Client: The target is a host cell surface-exposed lipoprotein from the Terrabacteria group, or possibly one domain of it: MRSIVKRDAQYAVDHCGADWYEQAYKCAKGYMEDNSLSRSELIDQLIYEGYSPEQAIYGVDRVFR

The starting binder is an antibody Fv: VH: QVQLVQSGAEVKKPGSSVKVSCKASGGSISDTTISWVRQAPGQGLEWMGWIIPSVGHVNYAQKFQGRVIITADESSNTAYMELNSLKSEDTAVYYCAKGLVEYIGGGYKLLIPALGIWGQGTMVTVSS VL: DIVLTQTPLSLPVSLGDQASISCRSSQSVSVLRGENEVHWYLQKPGQSPKLLIYKTSTRYSGVPDRFSGSGSGTDFTLKISRVEAEDLGVYFCSQYDVRSGITFGAGTKLELK

Backbone model:
Amino acid sequence: MRSIVKRDAQYAVDHCGADWYEQAYKCAKGYMEDNSLSRSELIDQLIYEGYSPEQAIYGVDRVFR
Amino acid sequence: QVQLVQSGAEVKKPGSSVKVSCKASGGSISDTTISWVRQAPGQGLEWMGWIIPSVGHVNYAQKFQGRVIITADESSNTAYMELNSLKSEDTAVYYCAKGLVEYIGGGYKLLIPALGIWGQGTMVTVSS
Amino acid sequence: DIVLTQTPLSLPVSLGDQASISCRSSQSVSVLRGENEVHWYLQKPGQSPKLLIYKTSTRYSGVPDRFSGSGSGTDFTLKISRVEAEDLGVYFCSQYDVRSGITFGAGTKLELK
Repeated sequence: MRSIVKRDAQYAVDHCGADWYEQAYKCAKGYMEDNSLSRSELIDQLIYEGYSPEQAIYGVDRVFR
Repeated sequence: QVQLVQSGAEVKKPGSSVKVSCKASGGSISDTTISWVRQAPGQGLEWMGWIIPSVGHVNYAQKFQGRVIITADESSNTAYMELNSLKSEDTAVYYCAKGLVEYIGGGYKLLIPALGIWGQGTMVTVSS
Repeated sequence: DIVLTQTPLSLPVSLGDQASISCRSSQSVSVLRGENEVHWYLQKPGQSPKLLIYKTSTRYSGVPDRFSGSGSGTDFTLKISRVEAEDLGVYFCSQYDVRSGITFGAGTKLELK
């Protein structure tokens, strides 16, 4: 399962009740467990995954506090 | 129909700075990315960085980190690129470009890192 | 850092020919997963670049269907089924990676024989 197809399917499923801000945080946290990304890079990665800029910033800032 | 209109050509001395503007009409700069890309005479394209104006988020190419400042003013629908400590190798045409967005219903969108709308370019010449 | 290598650097053609331009991405050990995608631009003399193809194979608005893109992995191709005079210029491929940002190939000049 890879990010592009997963983003579209996840969006449809999660739109029915998911907290996209919390999911952005979990995604950001997962990336940092295996990677060394700057704040700016991680935000851009989440946006590439399909999160809104606001959700990406929220999730990443929880990781970088 | 979105258009990007850039400020006019500039001639600069080494060590100085330049600030190029990029004004959008027919659409907002706030719905996707605004990139800056330069092209030295007879050379290829070099991405400098982008801004997402709606949230003020920037990311810079490593080569330009510390010398470039990209900003946006949503109220004037204008993006800016400032390049400091100019050198002769900074002589180039500087383009702004708007990234693609796909709207996927329910008010959601996907940002695509392909550059669909380009400004006309601003020639910056750095010479003593 | 993702490098895109375009071949050929110069492509002489006659009008009406089919043209094919290759873009090969370097492979790096990336900790970020995703499919490689390339985008294609045409820059005519004295003009800004114009987007032709994005996400490897999707034609941008207003682009004639004689342009097609294909590829996967590290190998990507732009084809022009019947070259017209308005197609002459320099073609660039690009890609996006969060560490490299947007990078461009060096360009392929499509020109008359």

Where do they meet?

Consultant: Mainly on the target's helices from S40 to I57. Heavy-chain W50, H57 and N59 hydrogen-bond to target D44, while nearby hydrophobic residues cover target I47 and P53. The light chain lies against target L37, E41, Q45 and Y48. Numbering runs sequentially along each chain. All structures and binding effects here are model predictions, and experiments might show something different.

Client: With that as the template, what about heavy-chain L110Q plus light-chain V31A, E35M and V98R?

Consultant: Heavy-chain L110 rests on target G50, and light-chain V98 on target E41 and Q45; the other two make no lasting contact. This mutant is predicted to bind far worse, with no reliable placement on the target. Losing hydrophobic packing at 110 or 98 could be responsible, but no mutation is isolated.

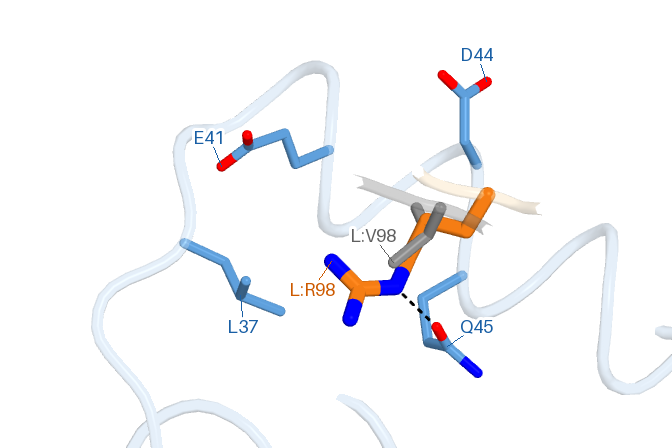
Light-chain V98R near target E41 and Q45, with the old side chain gray, the new one orange and target residues blue. Dashes in these pictures mark polar contacts in a single prediction; some don't hold up in repeat predictions, and the text doesn't count them.

Client: How about heavy-chain V55Y and H57Q?

Consultant: In CDR-H2, V55 sits against target P53, E54 and I57, while H57 touches target S40 and I43 and hydrogen-bonds to D44. The pair is expected to hurt badly, and no dependable pose emerges. Tyrosine may be too bulky, or glutamine may replace the histidine ring poorly.

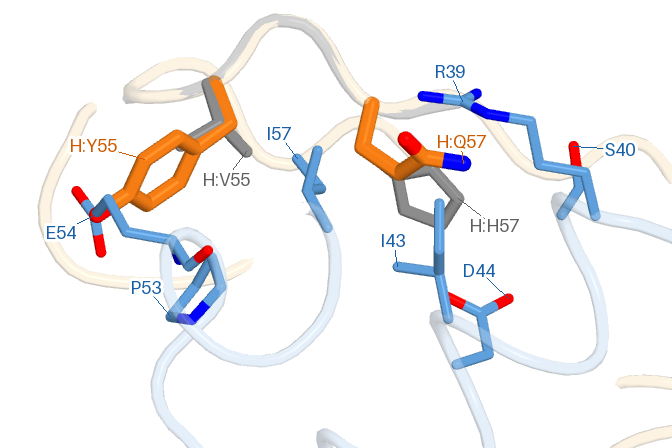
Heavy-chain V55Y and H57Q, overlaid on the template's pose, near target S40, D44, P53 and I57.

Client: And heavy-chain V55L with G105N?

Consultant: V55 has those same contacts; G105, in CDR-H3, has no steady partner. The combination is predicted to be very damaging, leaving the pose uncertain. Both V55 replacements are larger than valine, suggesting limited room, although losing glycine could also strain CDR-H3.

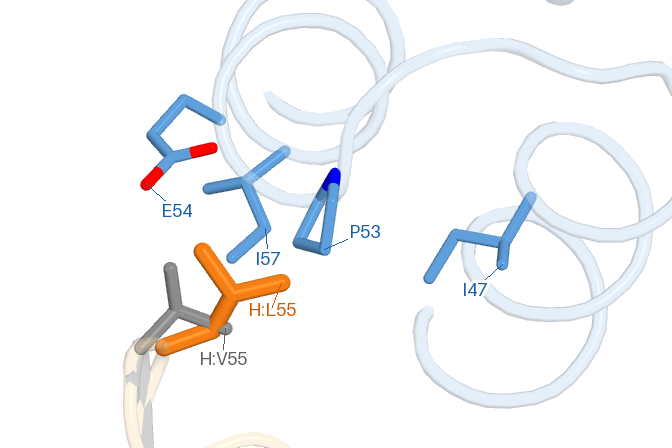
Heavy-chain V55L, overlaid on the template's pose, near target P53, E54 and I57.

Client: What does heavy-chain V58N do alone?

Consultant: V58 only grazes target S40. The mutation is predicted to be harmless but brings no gain, so the template stays. Asparagine grazes S40 too, so this side chain probably contributes little to the interface.

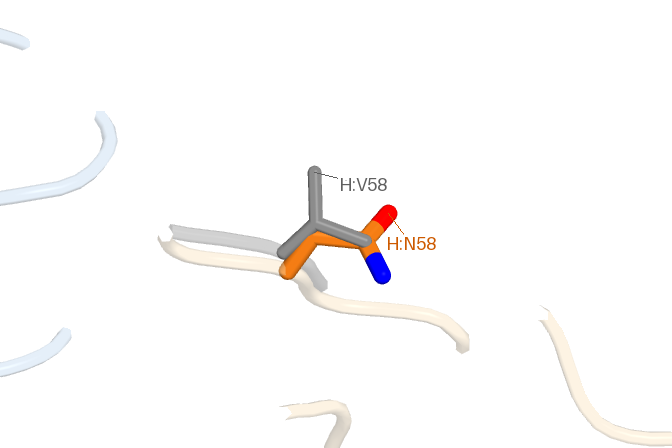
Heavy-chain V58N, with no target residue close enough to draw.

Client: What about heavy-chain Y108L with light-chain V98D?

Consultant: Y108 brushes target H15, and V98 lies on target E41 and Q45. Binding is predicted to be much worse, and no trustworthy pose results. Aspartate could repel E41, but the mutant carrying arginine here also suffered, so lost nonpolar packing fits both better than charge does. Both include other mutations, however.

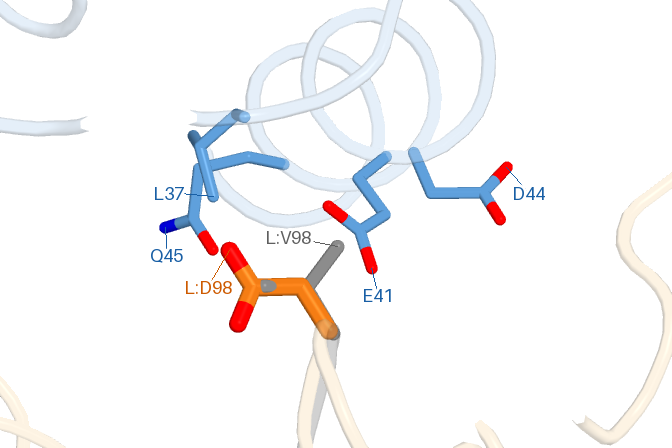
Light-chain V98D, overlaid on the template's pose, near target L37, E41 and Q45.

Client: Suppose heavy-chain I52L, G106L and L110F come with light-chain Y96D?

Consultant: Heavy-chain I52 touches target P53, L110 touches target G50, and G106 has no stable contact. Light-chain Y96 leans on target Y48. This set is predicted to be severely harmful. Without a reliable pose the cause is unclear, though trading an aromatic ring for a negative charge beside an acidic helix is a plausible contributor.

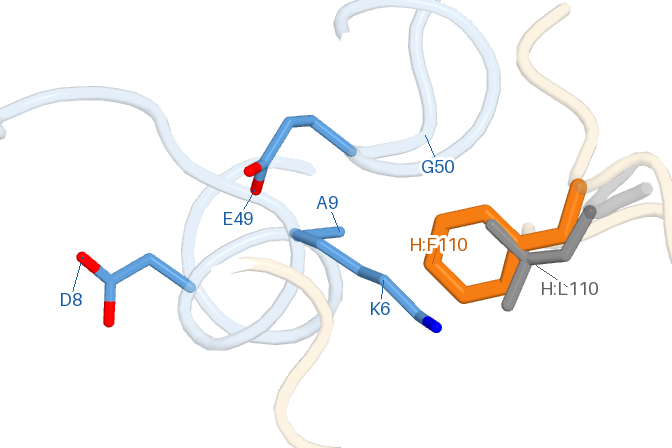
Heavy-chain L110F near target A9, E49 and G50.

Client: And light-chain Y96W by itself?

Consultant: Y96, in CDR-L3, contacts just target Y48. Tryptophan is expected to help, and this mutant becomes the template. The larger ring keeps Y48 and reaches target D44 and Q45, probably covering the helix more fully. Elsewhere, heavy-chain N59 gains a hydrogen bond to target S40, and light-chain R99 a salt bridge to target E41.

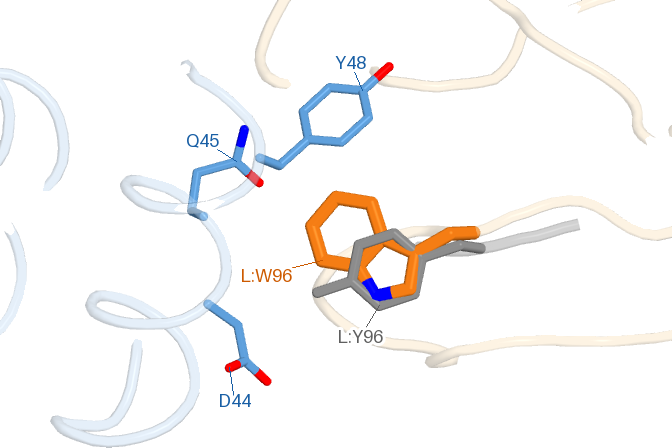
Light-chain Y96W near target D44, Q45 and Y48.

Client: How does heavy-chain I104L fare with light-chain E37L?

Consultant: I104 rests against target Q10, while E37 skims target R7 and Y48. The mutant is predicted to bind far worse and cannot be placed with confidence. These modest contacts don't explain so large a loss; the residues may support loop shape.

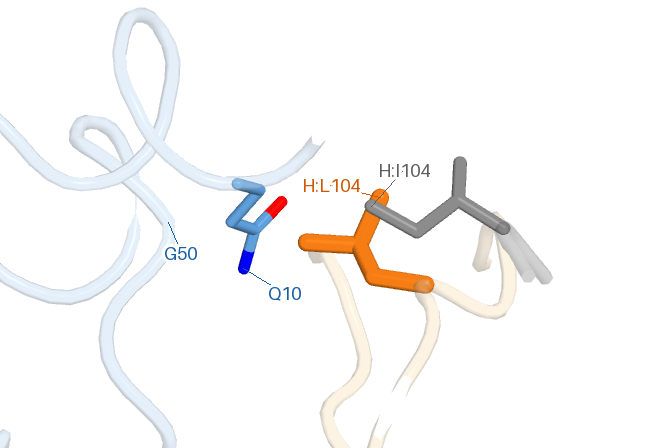
Heavy-chain I104L, overlaid on the template's pose, near target Q10 and G50.

Client: What about light-chain W96Y and R99K?

Consultant: W96 spans target D44, Q45 and Y48. R99 hydrogen-bonds to the backbone of target S36 and pairs with E41. These mutations are expected to hurt greatly. Lysine preserves both of arginine's interactions, but tyrosine reaches only Y48. Light-chain L32 also loses target Y31, while light-chain R33 picks up Y48. Given the earlier single mutation, losing tryptophan is the likeliest cause.

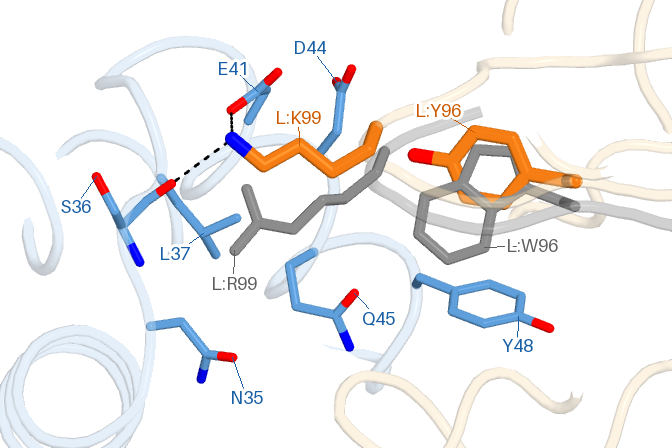
Light-chain W96Y and R99K near target S36, E41, D44, Q45 and Y48.

Client: And heavy-chain I52Y with L111F?

Consultant: I52 contacts target P53, and L111 contacts target I47. Together the mutations are predicted to be advantageous, and both enter the template. Y52 now meets I47, while F111 covers I47 and P53. Aromatic rings probably fill this hydrophobic patch better, though neither can be credited alone. The gain comes despite losing the light-chain R99 salt bridge and heavy-chain H57's packing against target D44.

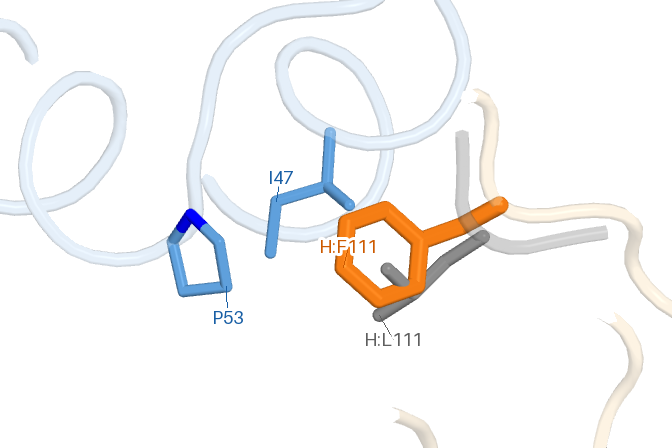
Heavy-chain L111F near target I47 and P53.

Client: What happens with light-chain V31G and R33K?

Consultant: Neither CDR-L1 residue holds a steady target contact. The pair is predicted to be tolerated without benefit, so the template is unchanged. G31 stays clear and K33 merely brushes target Y31 and E49, probably too lightly to matter.

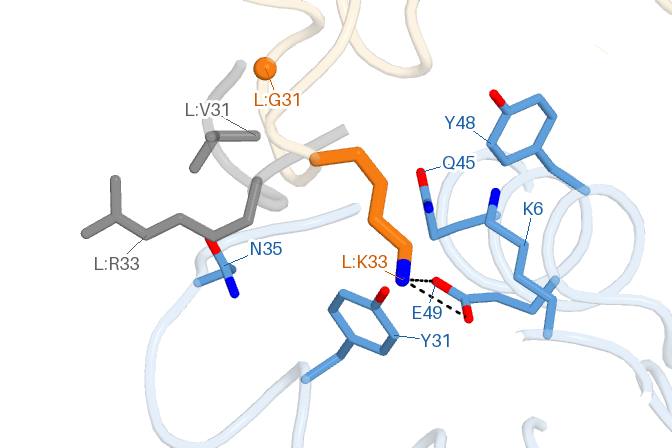
Light-chain V31G and R33K near target K6, Y31, Y48 and E49.

Client: How about heavy-chain N59Y with light-chain L32V?

Consultant: N59 hydrogen-bonds to target S40 and D44, and L32 nestles among target Y31, N35, L37 and Q45. This mutant is predicted to bind worse. Y59 lies against S40, E41 and D44 without those hydrogen bonds, and the shorter V32 retains only Q45. Either loss could account for the decline.

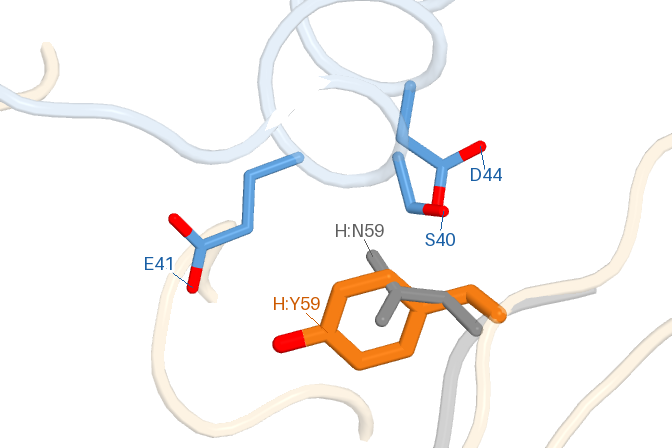
Heavy-chain N59Y near target S40, E41 and D44.

Client: What if heavy-chain T33S joins light-chain V31G, R33K and R99Y?

Consultant: Only R99 has steady contacts, with target L37 and the S36 backbone. The set is predicted to be helpful, and all four mutations join the template. The pose shifts, and Y99 gives up the S36 hydrogen bond but lies against target R2, S3, I4, L37 and E41. Light-chain E37 gains target Y48, and light-chain V98 gains target L37. The other mutated residues make glancing contact at most.

Since V31G and R33K were neutral as a pair, tyrosine bridging to the target's N-terminus is the most plausible explanation, but it isn't separated from T33S or a combined effect.

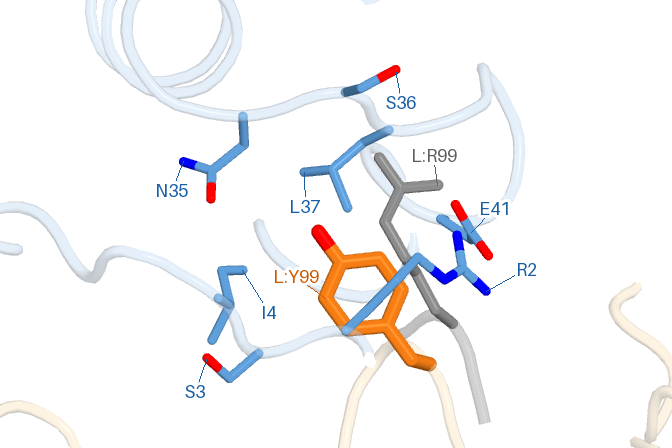
Light-chain R99Y near target R2, S3, I4, L37 and E41.

Client: And heavy-chain I104V alone?

Consultant: I104 now touches target A12. Valine is predicted to be harmless, with no advantage, so the template keeps isoleucine. The shorter side chain loses that contact, suggesting it is worth little.

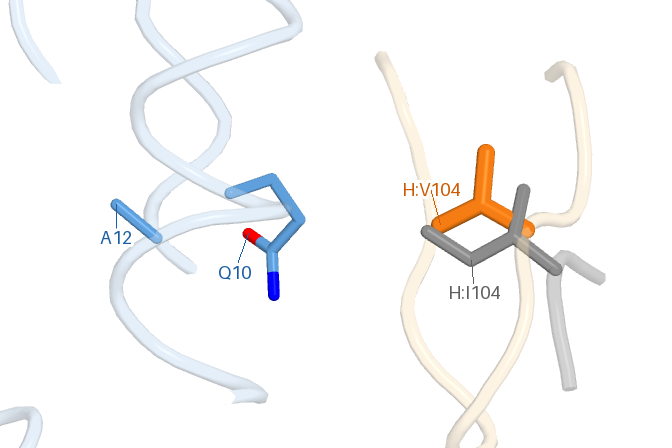
Heavy-chain I104V near target Q10 and A12.

Client: What about heavy-chain Y52R, S54P, N59S and Y108F?

Consultant: Y52 covers target I47 and P53, S54 skims target P53 and E54, N59 hydrogen-bonds to target S40 and D44, and Y108 touches target H15. This combination is predicted to be highly damaging. The antibody adopts a different pose, with R52 hydrogen-bonding to the backbone of target Y48, F108 on target G30 and Y31, and P54 and S59 disengaged. Removing hydrophobic cover and polar anchoring together probably undoes the original arrangement.

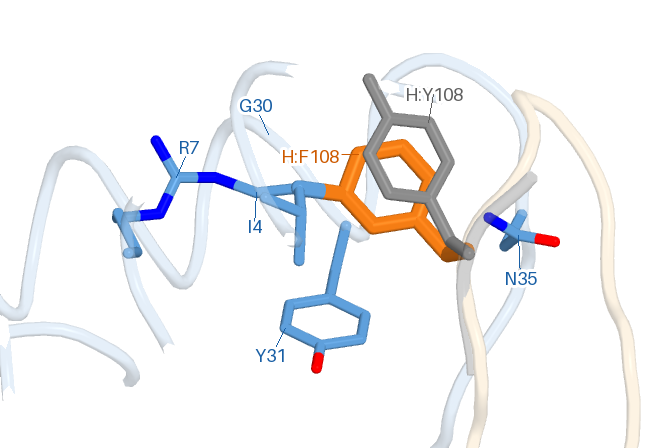
Heavy-chain Y108F near target G30 and Y31, with the template overlaid on the new pose.

Client: And heavy-chain F111I with light-chain L32M?

Consultant: F111 lies on target I47 and P53, and L32 now touches target K6. The mutant is predicted to bind about as well, so the template stands. In a shifted pose, I111 keeps both partners, M32 meets target Y31, and light-chain E37 loses target Y48. Position 111 apparently accepts hydrophobic bulk without an aromatic ring.

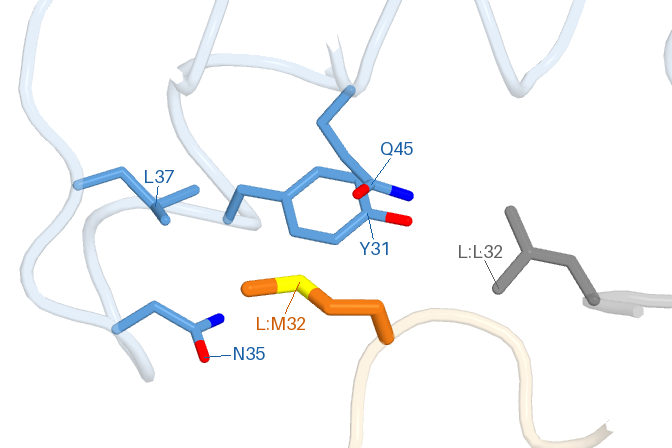
Light-chain L32M near target Y31, N35 and L37, with the template overlaid on the new pose.

Client: Which design comes out best overall?

Consultant: The one carrying heavy-chain T33S, I52Y and L111F with light-chain V31G, R33K, Y96W and R99Y. It is predicted to bind far better than the start, with a confidently modelled interface. Its sequence is: VH: QVQLVQSGAEVKKPGSSVKVSCKASGGSISDTSISWVRQAPGQGLEWMGWIYPSVGHVNYAQKFQGRVIITADESSNTAYMELNSLKSEDTAVYYCAKGLVEYIGGGYKLFIPALGIWGQGTMVTVSS VL: DIVLTQTPLSLPVSLGDQASISCRSSQSVSGLKGENEVHWYLQKPGQSPKLLIYKTSTRYSGVPDRFSGSGSGTDFTLKISRVEAEDLGVYFCSQWDVYSGITFGAGTKLELK

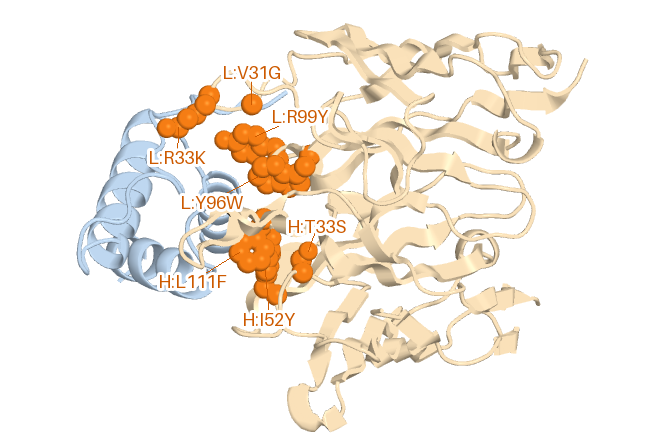
The final complex, with the target pale blue, the binder pale orange and side chains that differ from the start as orange spheres.

Client: So what does this target want from a binder?

Consultant: The predictions favor a polar anchor flanked by broad hydrophobic contacts. Heavy-chain W50, H57 and N59 supply hydrogen bonds to target D44, with N59 also holding S40. Tryptophan at light-chain 96, across target D44, Q45 and Y48, is the clearest individual gain. Around target I47 and P53, the favored combination is tyrosine at heavy-chain 52 and a sizeable hydrophobic residue at 111. Tyrosine at light-chain 99 appears to extend the interface to the target's N-terminus.

They argue against enlarging heavy-chain V55, putting charge at light-chain 96 or 98, or giving up the hydrogen bonds around target D44, though those warnings all come from mutants with several mutations.